# Nanobody mutants against a KEOPS complex Pcc1-like subunit

Target, the KEOPS complex Pcc1-like subunit from a Candidatus Bathyarchaeota archaeon: MVILMVKAEAKITIPFNSSTTLRAVAKAISIDDKNQPSRKASVKTKVEKRTLKVTIKADDIPSLRATFNSHLRLILACMGVIENLKSLR

Starting nanobody, numbered sequentially along the chain: QVQLQESGGGLVQAGGSLRLSCAASGTTSKINSMGWYRQAPGKERELVAGIFPGGIQFYADSVKSRFTISRDNAKNTVYLQMNSLKPEDTAVYYCAAGPGGYDDFKYWGQGTQVTVSS

Modelled complex:
Amino acid sequence: MVILMVKAEAKITIPFNSSTTLRAVAKAISIDDKNQPSRKASVKTKVEKRTLKVTIKADDIPSLRATFNSHLRLILACMGVIENLKSLR
Amino acid sequence: QVQLQESGGGLVQAGGSLRLSCAASGTTSKINSMGWYRQAPGKERELVAGIFPGGIQFYADSVKSRFTISRDNAKNTVYLQMNSLKPEDTAVYYCAAGPGGYDDFKYWGQGTQVTVSS
């Protein structure tokens, strides 16, 4: 039975210049997902060339938004967002 | 002060394609994210696609694989390529821009109508 009204889903696409950075980000996402004690949202990853694709399935839009924002912050931290933080001082 | 100007909307038959453009002008150094929202009559505005720092892209499930967001670095312009259009894609499409994440769009265009007939 399919419950269409309660599902929210989105895809994140992340380009990388290096396979090493891609693997680090993919691992960080995997570790973060395992530390979630509740399954309000599920996260799947797939690698295509130098692009990481992340699919988020959530019970509702607020859960989708929270999951997206937390993953955005994690990904940017792994990609060396420190330079951007220095320039925003 | 950031100004966003959408173009490319119109009437198209189901299965067809449109390409929306959004040109940003003004103090564009305050823009780190750009995206497209849509609003159908009687519905809440929804984020359809977005480009975020690091080249990170977001797509709503309703448009998965049919819509592609891209940016022209030289023109401060973001595009939404819409393929395999369906009547349920009919809406006013708004360009949005801001400094950060999903909820942080501060600048908005006037909107462009997209109408998909069967």

All structures and binding outcomes here were estimated by computation, and none was measured.

## The CDR2 and CDR3 loops

I56L on the binder sent predicted binding far below that of the parent, the starting nanobody. In CDR2, Ile56 had nestled among the target's Ile14, Leu72, Ile75 and Leu76, but the mutant could not be placed reliably. Leucine is similarly hydrophobic, so the position of the branch probably mattered.

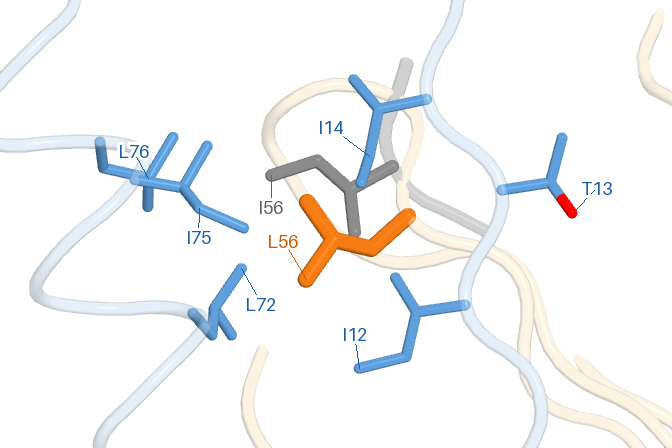
I56L among target Ile14, Leu72, Ile75 and Leu76, with the old side chain gray, the new one orange and target residues blue. Each close-up shows one of several predicted models, with close polar atoms joined by dashes; the discussion ignores those that don't recur across predictions.

G101S was predicted to bind much more weakly than the parent. Gly101 in CDR3 had only grazed the target's Asn69 and Leu72, and serine gave no dependable model. The loop may have needed glycine's small size or backbone freedom.

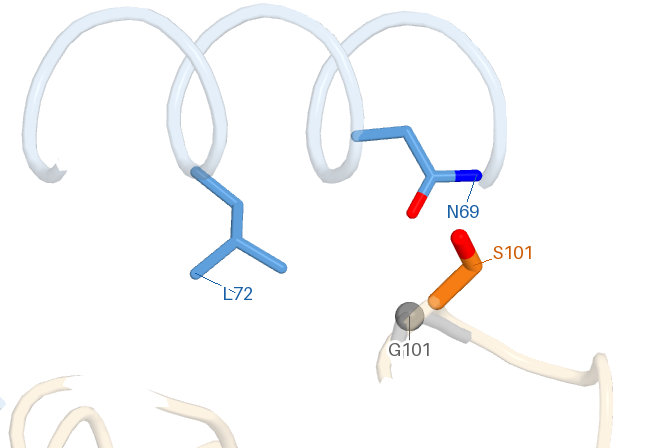
G101S beside target Asn69 and Leu72.

Y59V brought a large loss in computed affinity. The backbone of CDR2's Tyr59 had hydrogen-bonded to that of the target's Lys11. Valine can make the same bond, so that contact did not explain why the complex became uncertain.

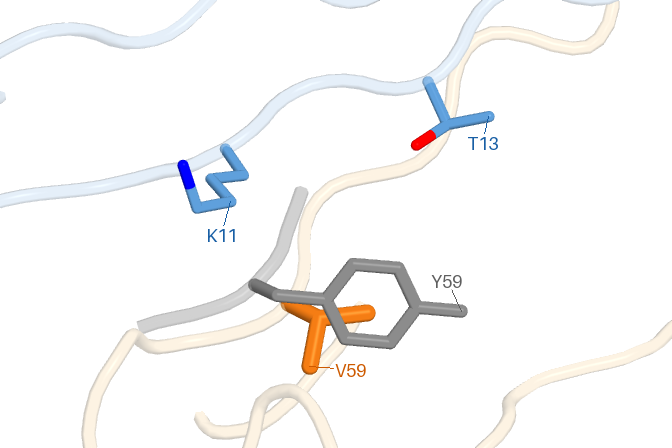
Y59V near target Lys11 and Thr13.

The predicted change for D103E was a steep decrease in binding. Asp103 in CDR3 had rested against the target's Arg65 in a salt bridge, whereas the mutant had no clear binding position. Glutamate kept the charge, but its extra length may have fitted poorly.

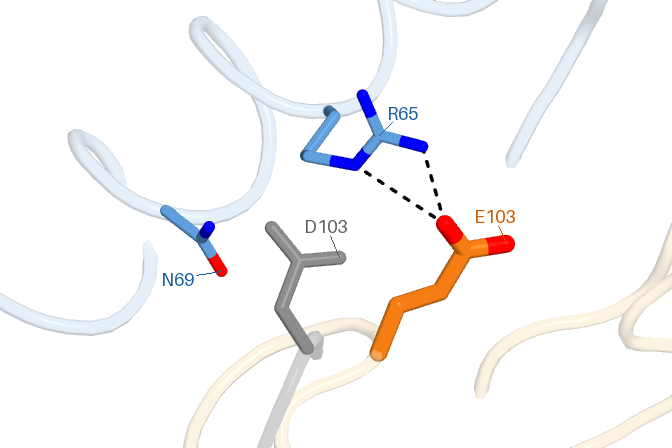
D103E near target Arg65 and Asn69.

## CDR2 along the target's strand and helix

The modelled effect of F52S on binding was strongly negative. The binder's Phe52 had covered Phe68 and Leu72 on a target helix. A small, polar serine presumably left that hydrophobic patch exposed, and no convincing complex emerged.

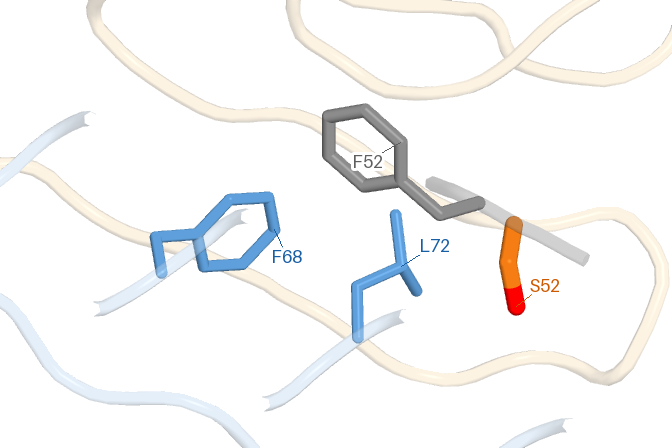
F52S overlaid on the parent's pose, beside target Phe68 and Leu72.

Y59W was expected to leave the binder far less able to bind. Tyr59's backbone bond to the target's Lys11 did not account for the unreliable model here either. Since both a smaller residue and a larger aromatic one fared badly, tyrosine may have helped support the binder's own structure.

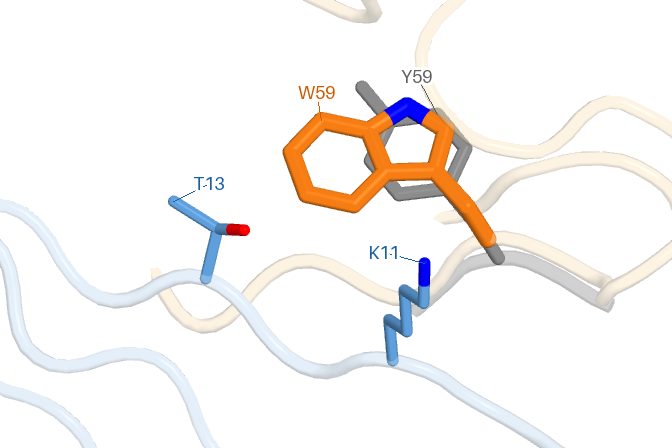
Y59W near target Lys11 and Thr13.

With F58L, predicted binding went sharply down. The binder's Phe58 had spanned Ala10 on the target's strand and Phe68 on its helix. The mutant's placement was unresolved, perhaps because leucine lacked the ring's reach.

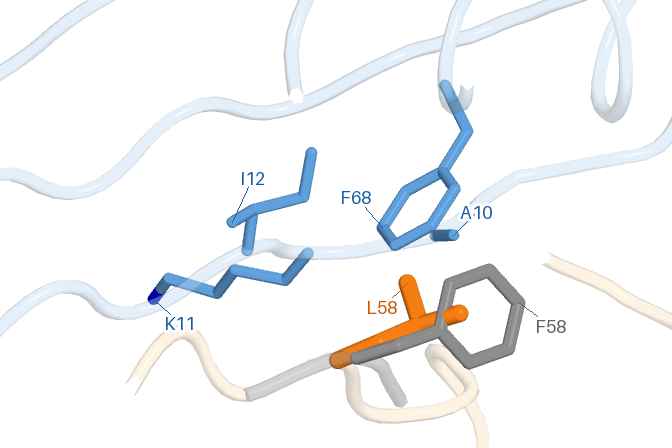
F58L near target Ala10, Lys11, Ile12 and Phe68.

G54L was computed to bind far more weakly than the parent. Gly54 in CDR2 had lightly brushed the target's Pro15, Leu76 and Met79. Leucine might have suited those nonpolar neighbours, yet it yielded no trustworthy complex, and the contacts did not show why.

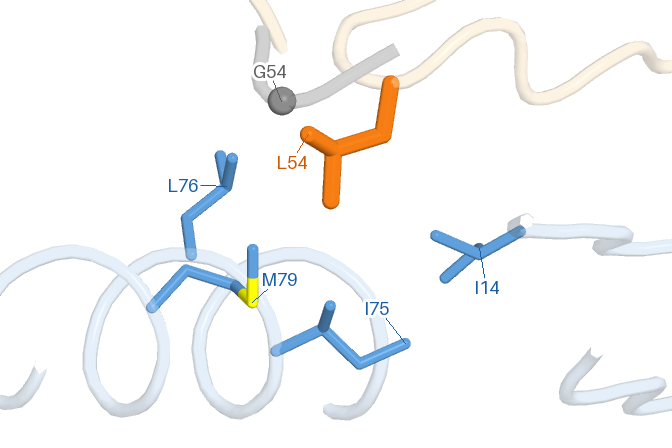
G54L near target Ile14, Ile75, Leu76 and Met79.

F58E gave a heavy loss in predicted affinity, with no settled binding position. The replacement put a carboxylate where the binder's ring had met the target's Ala10 and Phe68, and neither could offset the likely cost of burying a charge.

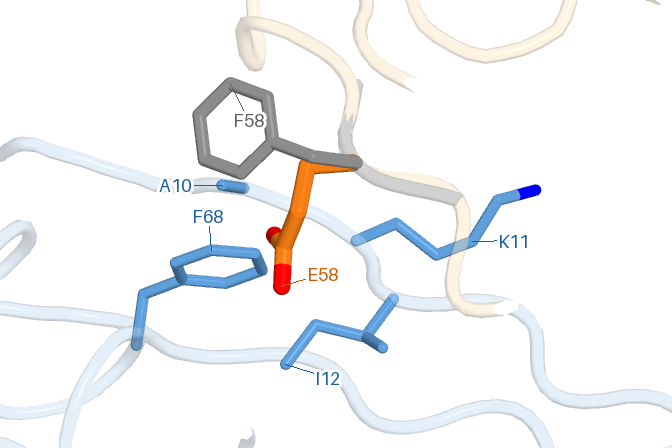
F58E overlaid on the parent's pose, near target Ala10 and Phe68.

For F52T, the computed change in binding was a large decrease, and the model was inconclusive. Threonine offered a methyl group that serine lacked, but apparently still too little surface to replace the binder's ring against the target's Phe68 and Leu72.

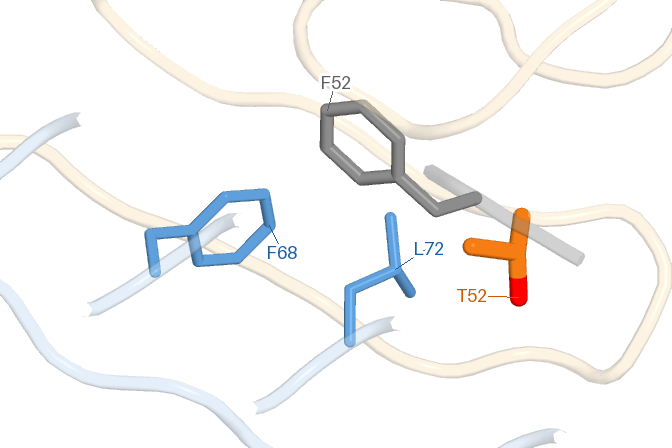
F52T overlaid on the parent's pose, beside target Phe68 and Leu72.

F58I had a strongly negative effect on predicted binding and could not be positioned with confidence. Isoleucine kept the site hydrophobic, suggesting that the gap between the target's Ala10 and Phe68 also called for a flat, extended shape.

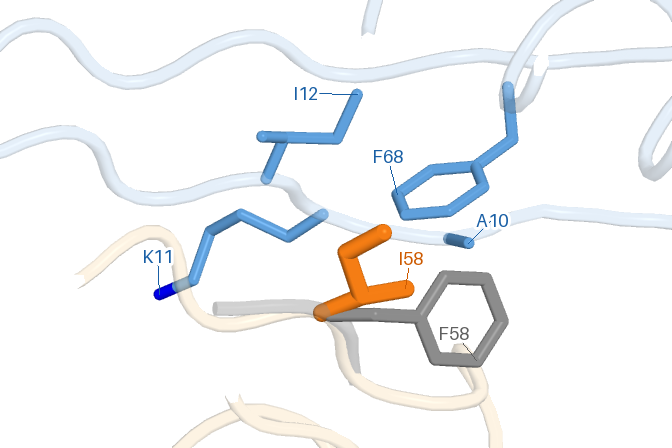
F58I overlaid on the parent's pose, near target Ala10 and Phe68.

F52L was expected to make the binder much less able to engage the target. Even this sizeable nonpolar replacement gave no firm model. Together with serine and threonine, it pointed to a need for the aromatic ring against the target's Phe68 and Leu72.

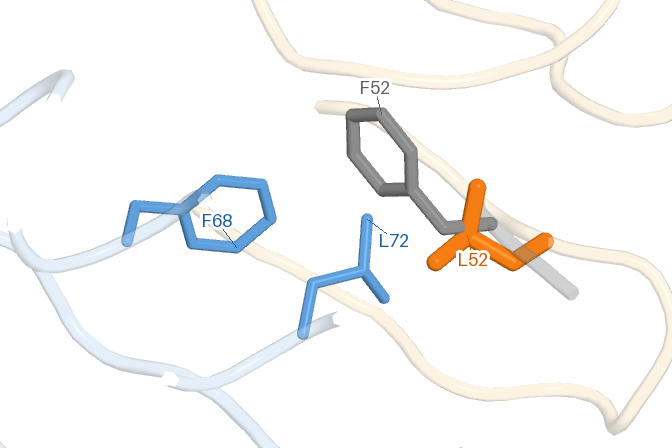
F52L overlaid on the parent's pose, beside target Phe68 and Leu72.

G54Y on the binder raised predicted binding above the parent's. Where glycine had made only glancing contact, Tyr54 lay against the target's helical Leu76, Met79 and Glu83. Bulk alone was an unlikely explanation, given leucine's result. A flat ring with a polar tip may have better suited a hydrophobic patch edged by glutamate.

Elsewhere, the binder's Tyr102 gained close contact with the target's Asn69, while Ile56 stopped packing against target Leu76 and Asp103 against target Arg65. G54Y became the parent.

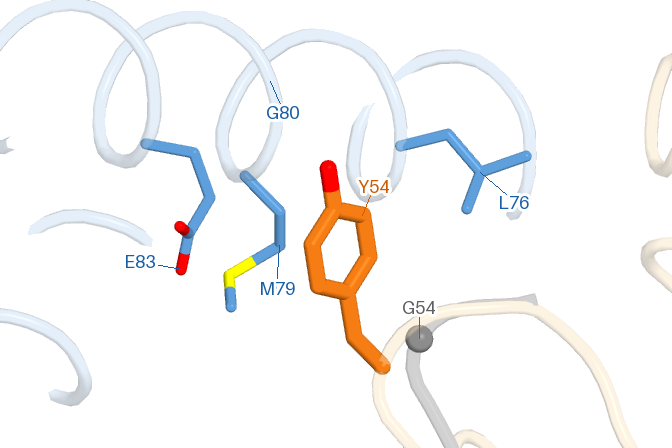
G54Y beside target Leu76, Met79, Gly80 and Glu83.

F58L, now on the G54Y parent, was predicted to bind more weakly. This time the complex could be interpreted: Leu58 kept the contact with the target's Phe68 but lost Ala10. That supported the idea that phenylalanine's reach tied the strand and helix contacts together.

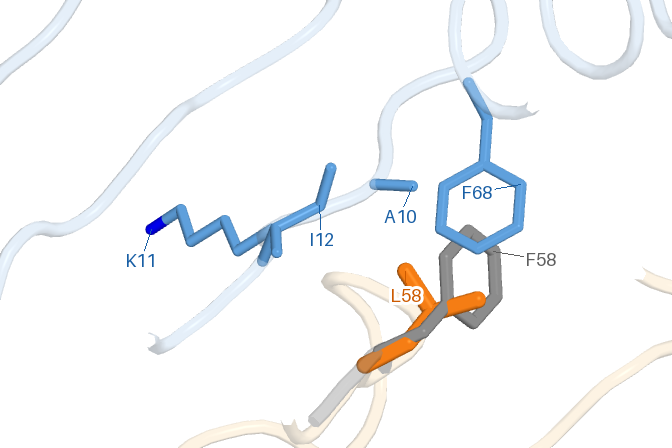
F58L on the G54Y parent, near target Ala10 and Phe68.

P53L produced a loss in computed affinity. Pro53 in CDR2 had sat snugly against the target's Leu76, which the larger leucine only skimmed. Proline's rigid ring probably helped hold the loop in a shape that met the helix.

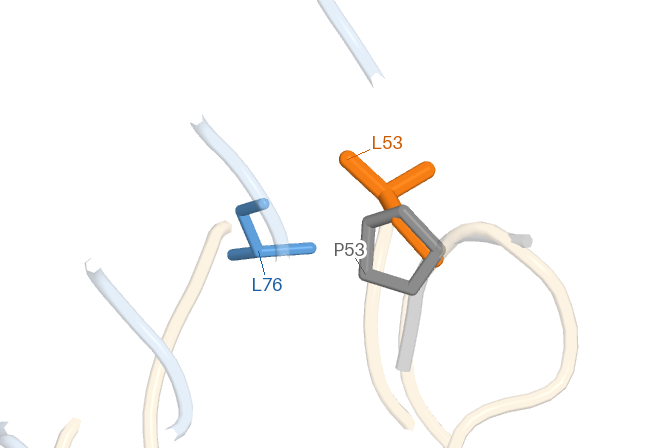
P53L beside target Leu76.

The expected change for F58R was a large drop in binding, and its placement was uncertain. Arginine had length, but it brought a charge to the nonpolar site between the target's Ala10 and Phe68. Like glutamate, it seemed a poor match for that surface.

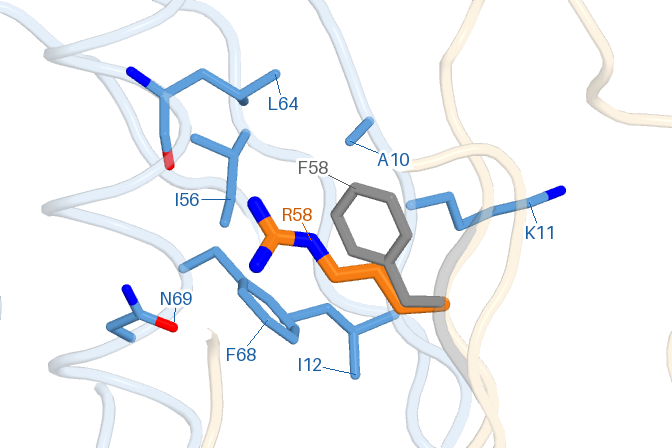
F58R overlaid on the parent's pose, near target Ala10, Ile12, Leu64 and Phe68.

## CDR3 beside the target's Asn69

The effect of Y102H on predicted binding was strongly negative. In the parent, the binder's Tyr102 had leaned against the target's Asn69, while histidine gave no credible complex. Its smaller, more polar ring may have supplied too little contact surface.

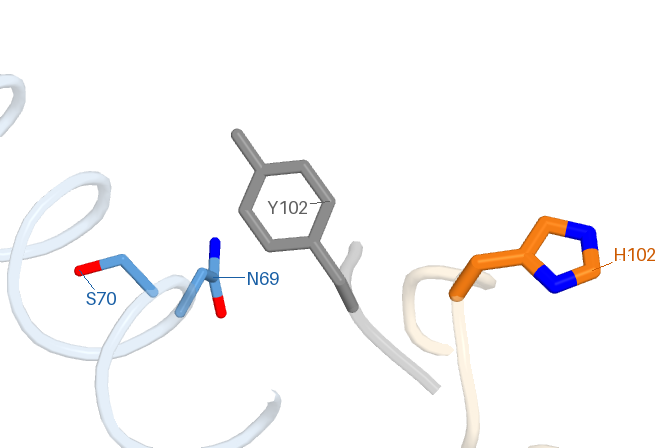
Y102H overlaid on the parent's pose, near target Asn69 and Ser70.

Y102S was predicted to leave the binder far less able to bind, again without a reliable arrangement. Serine retained a hydroxyl but removed the ring beside the target's Asn69. Both replacements suggested that tyrosine's size mattered more than hydrogen-bonding ability alone.

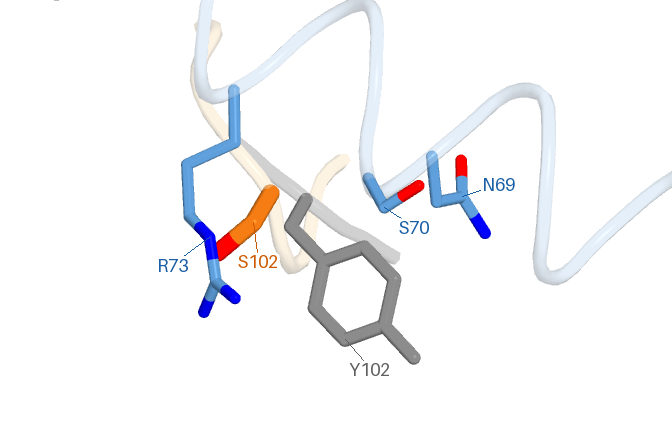
Y102S overlaid on the parent's pose, near target Asn69, Ser70 and Arg73.

## The backbone pairing at the target's Thr13

With Q57T on the binder, predicted binding went far above the parent's. Thr57 in CDR2 kept the backbone hydrogen bond that Gln57 had made with the target's Thr13, so the local contact did not explain the gain. Threonine favors extended strands and may have steadied this pairing. New contacts also appeared between the binder's framework Glu46 and the target's Ile61, and between binder Tyr102 and target Arg73. The replacement was kept.

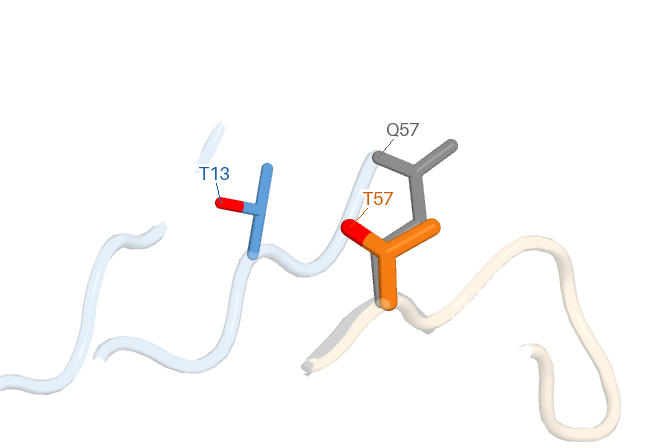
Q57T beside target Thr13.

## What this target wants from a binder

The best design, G54Y+Q57T, had a confidently modelled interface and was predicted to bind far better than the starting nanobody: QVQLQESGGGLVQAGGSLRLSCAASGTTSKINSMGWYRQAPGKERELVAGIFPYGITFYADSVKSRFTISRDNAKNTVYLQMNSLKPEDTAVYYCAAGPGGYDDFKYWGQGTQVTVSS

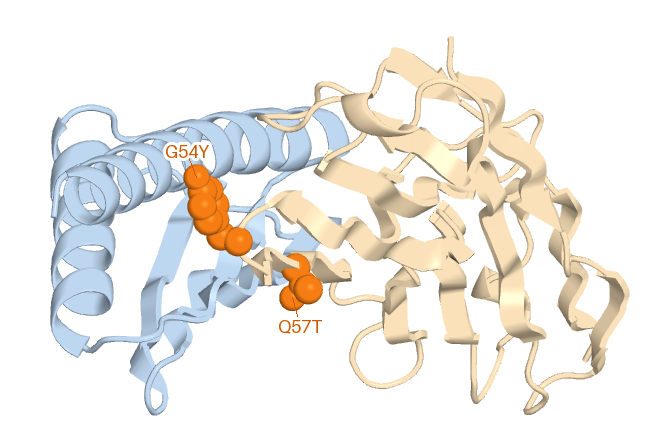
The whole final complex, with the target pale blue, the binder pale orange and side chains that differ from the start as orange spheres.

The predictions favored a CDR2 that paired with the target's strand while covering the neighbouring helix. Binder Thr57, Tyr59 and framework Asp61 made backbone bonds to target Thr13, Lys11 and Glu9, respectively, although Asp61 sat close to Glu9's like charge. Threonine was preferred over glutamine at 57, and tyrosine over valine or tryptophan at 59.

On the hydrophobic face, the models favored rings of particular shapes: Phe52 against target Phe68 and Leu72, Phe58 between target Ala10 and Phe68, and Tyr54 over target Leu76 and Met79. Rigid Pro53 met target Leu76, and beta-branched Ile56 met target Ile14 and Leu72. In CDR3, they favored glycine at 101 and a full tyrosine ring at 102, which ended beside target Arg73. Framework Glu44, Glu46 and Leu47 added contact around target Ile61, Pro62 and Phe68, but were never varied.

The predictions argued against charge at binder position 58, small polar residues at 52 or 102, and leucine as a general hydrophobic substitute at 52, 53, 54, 56 or 58. They also disfavored lengthening Asp103 in the starting design, although its salt bridge was absent from the final interface.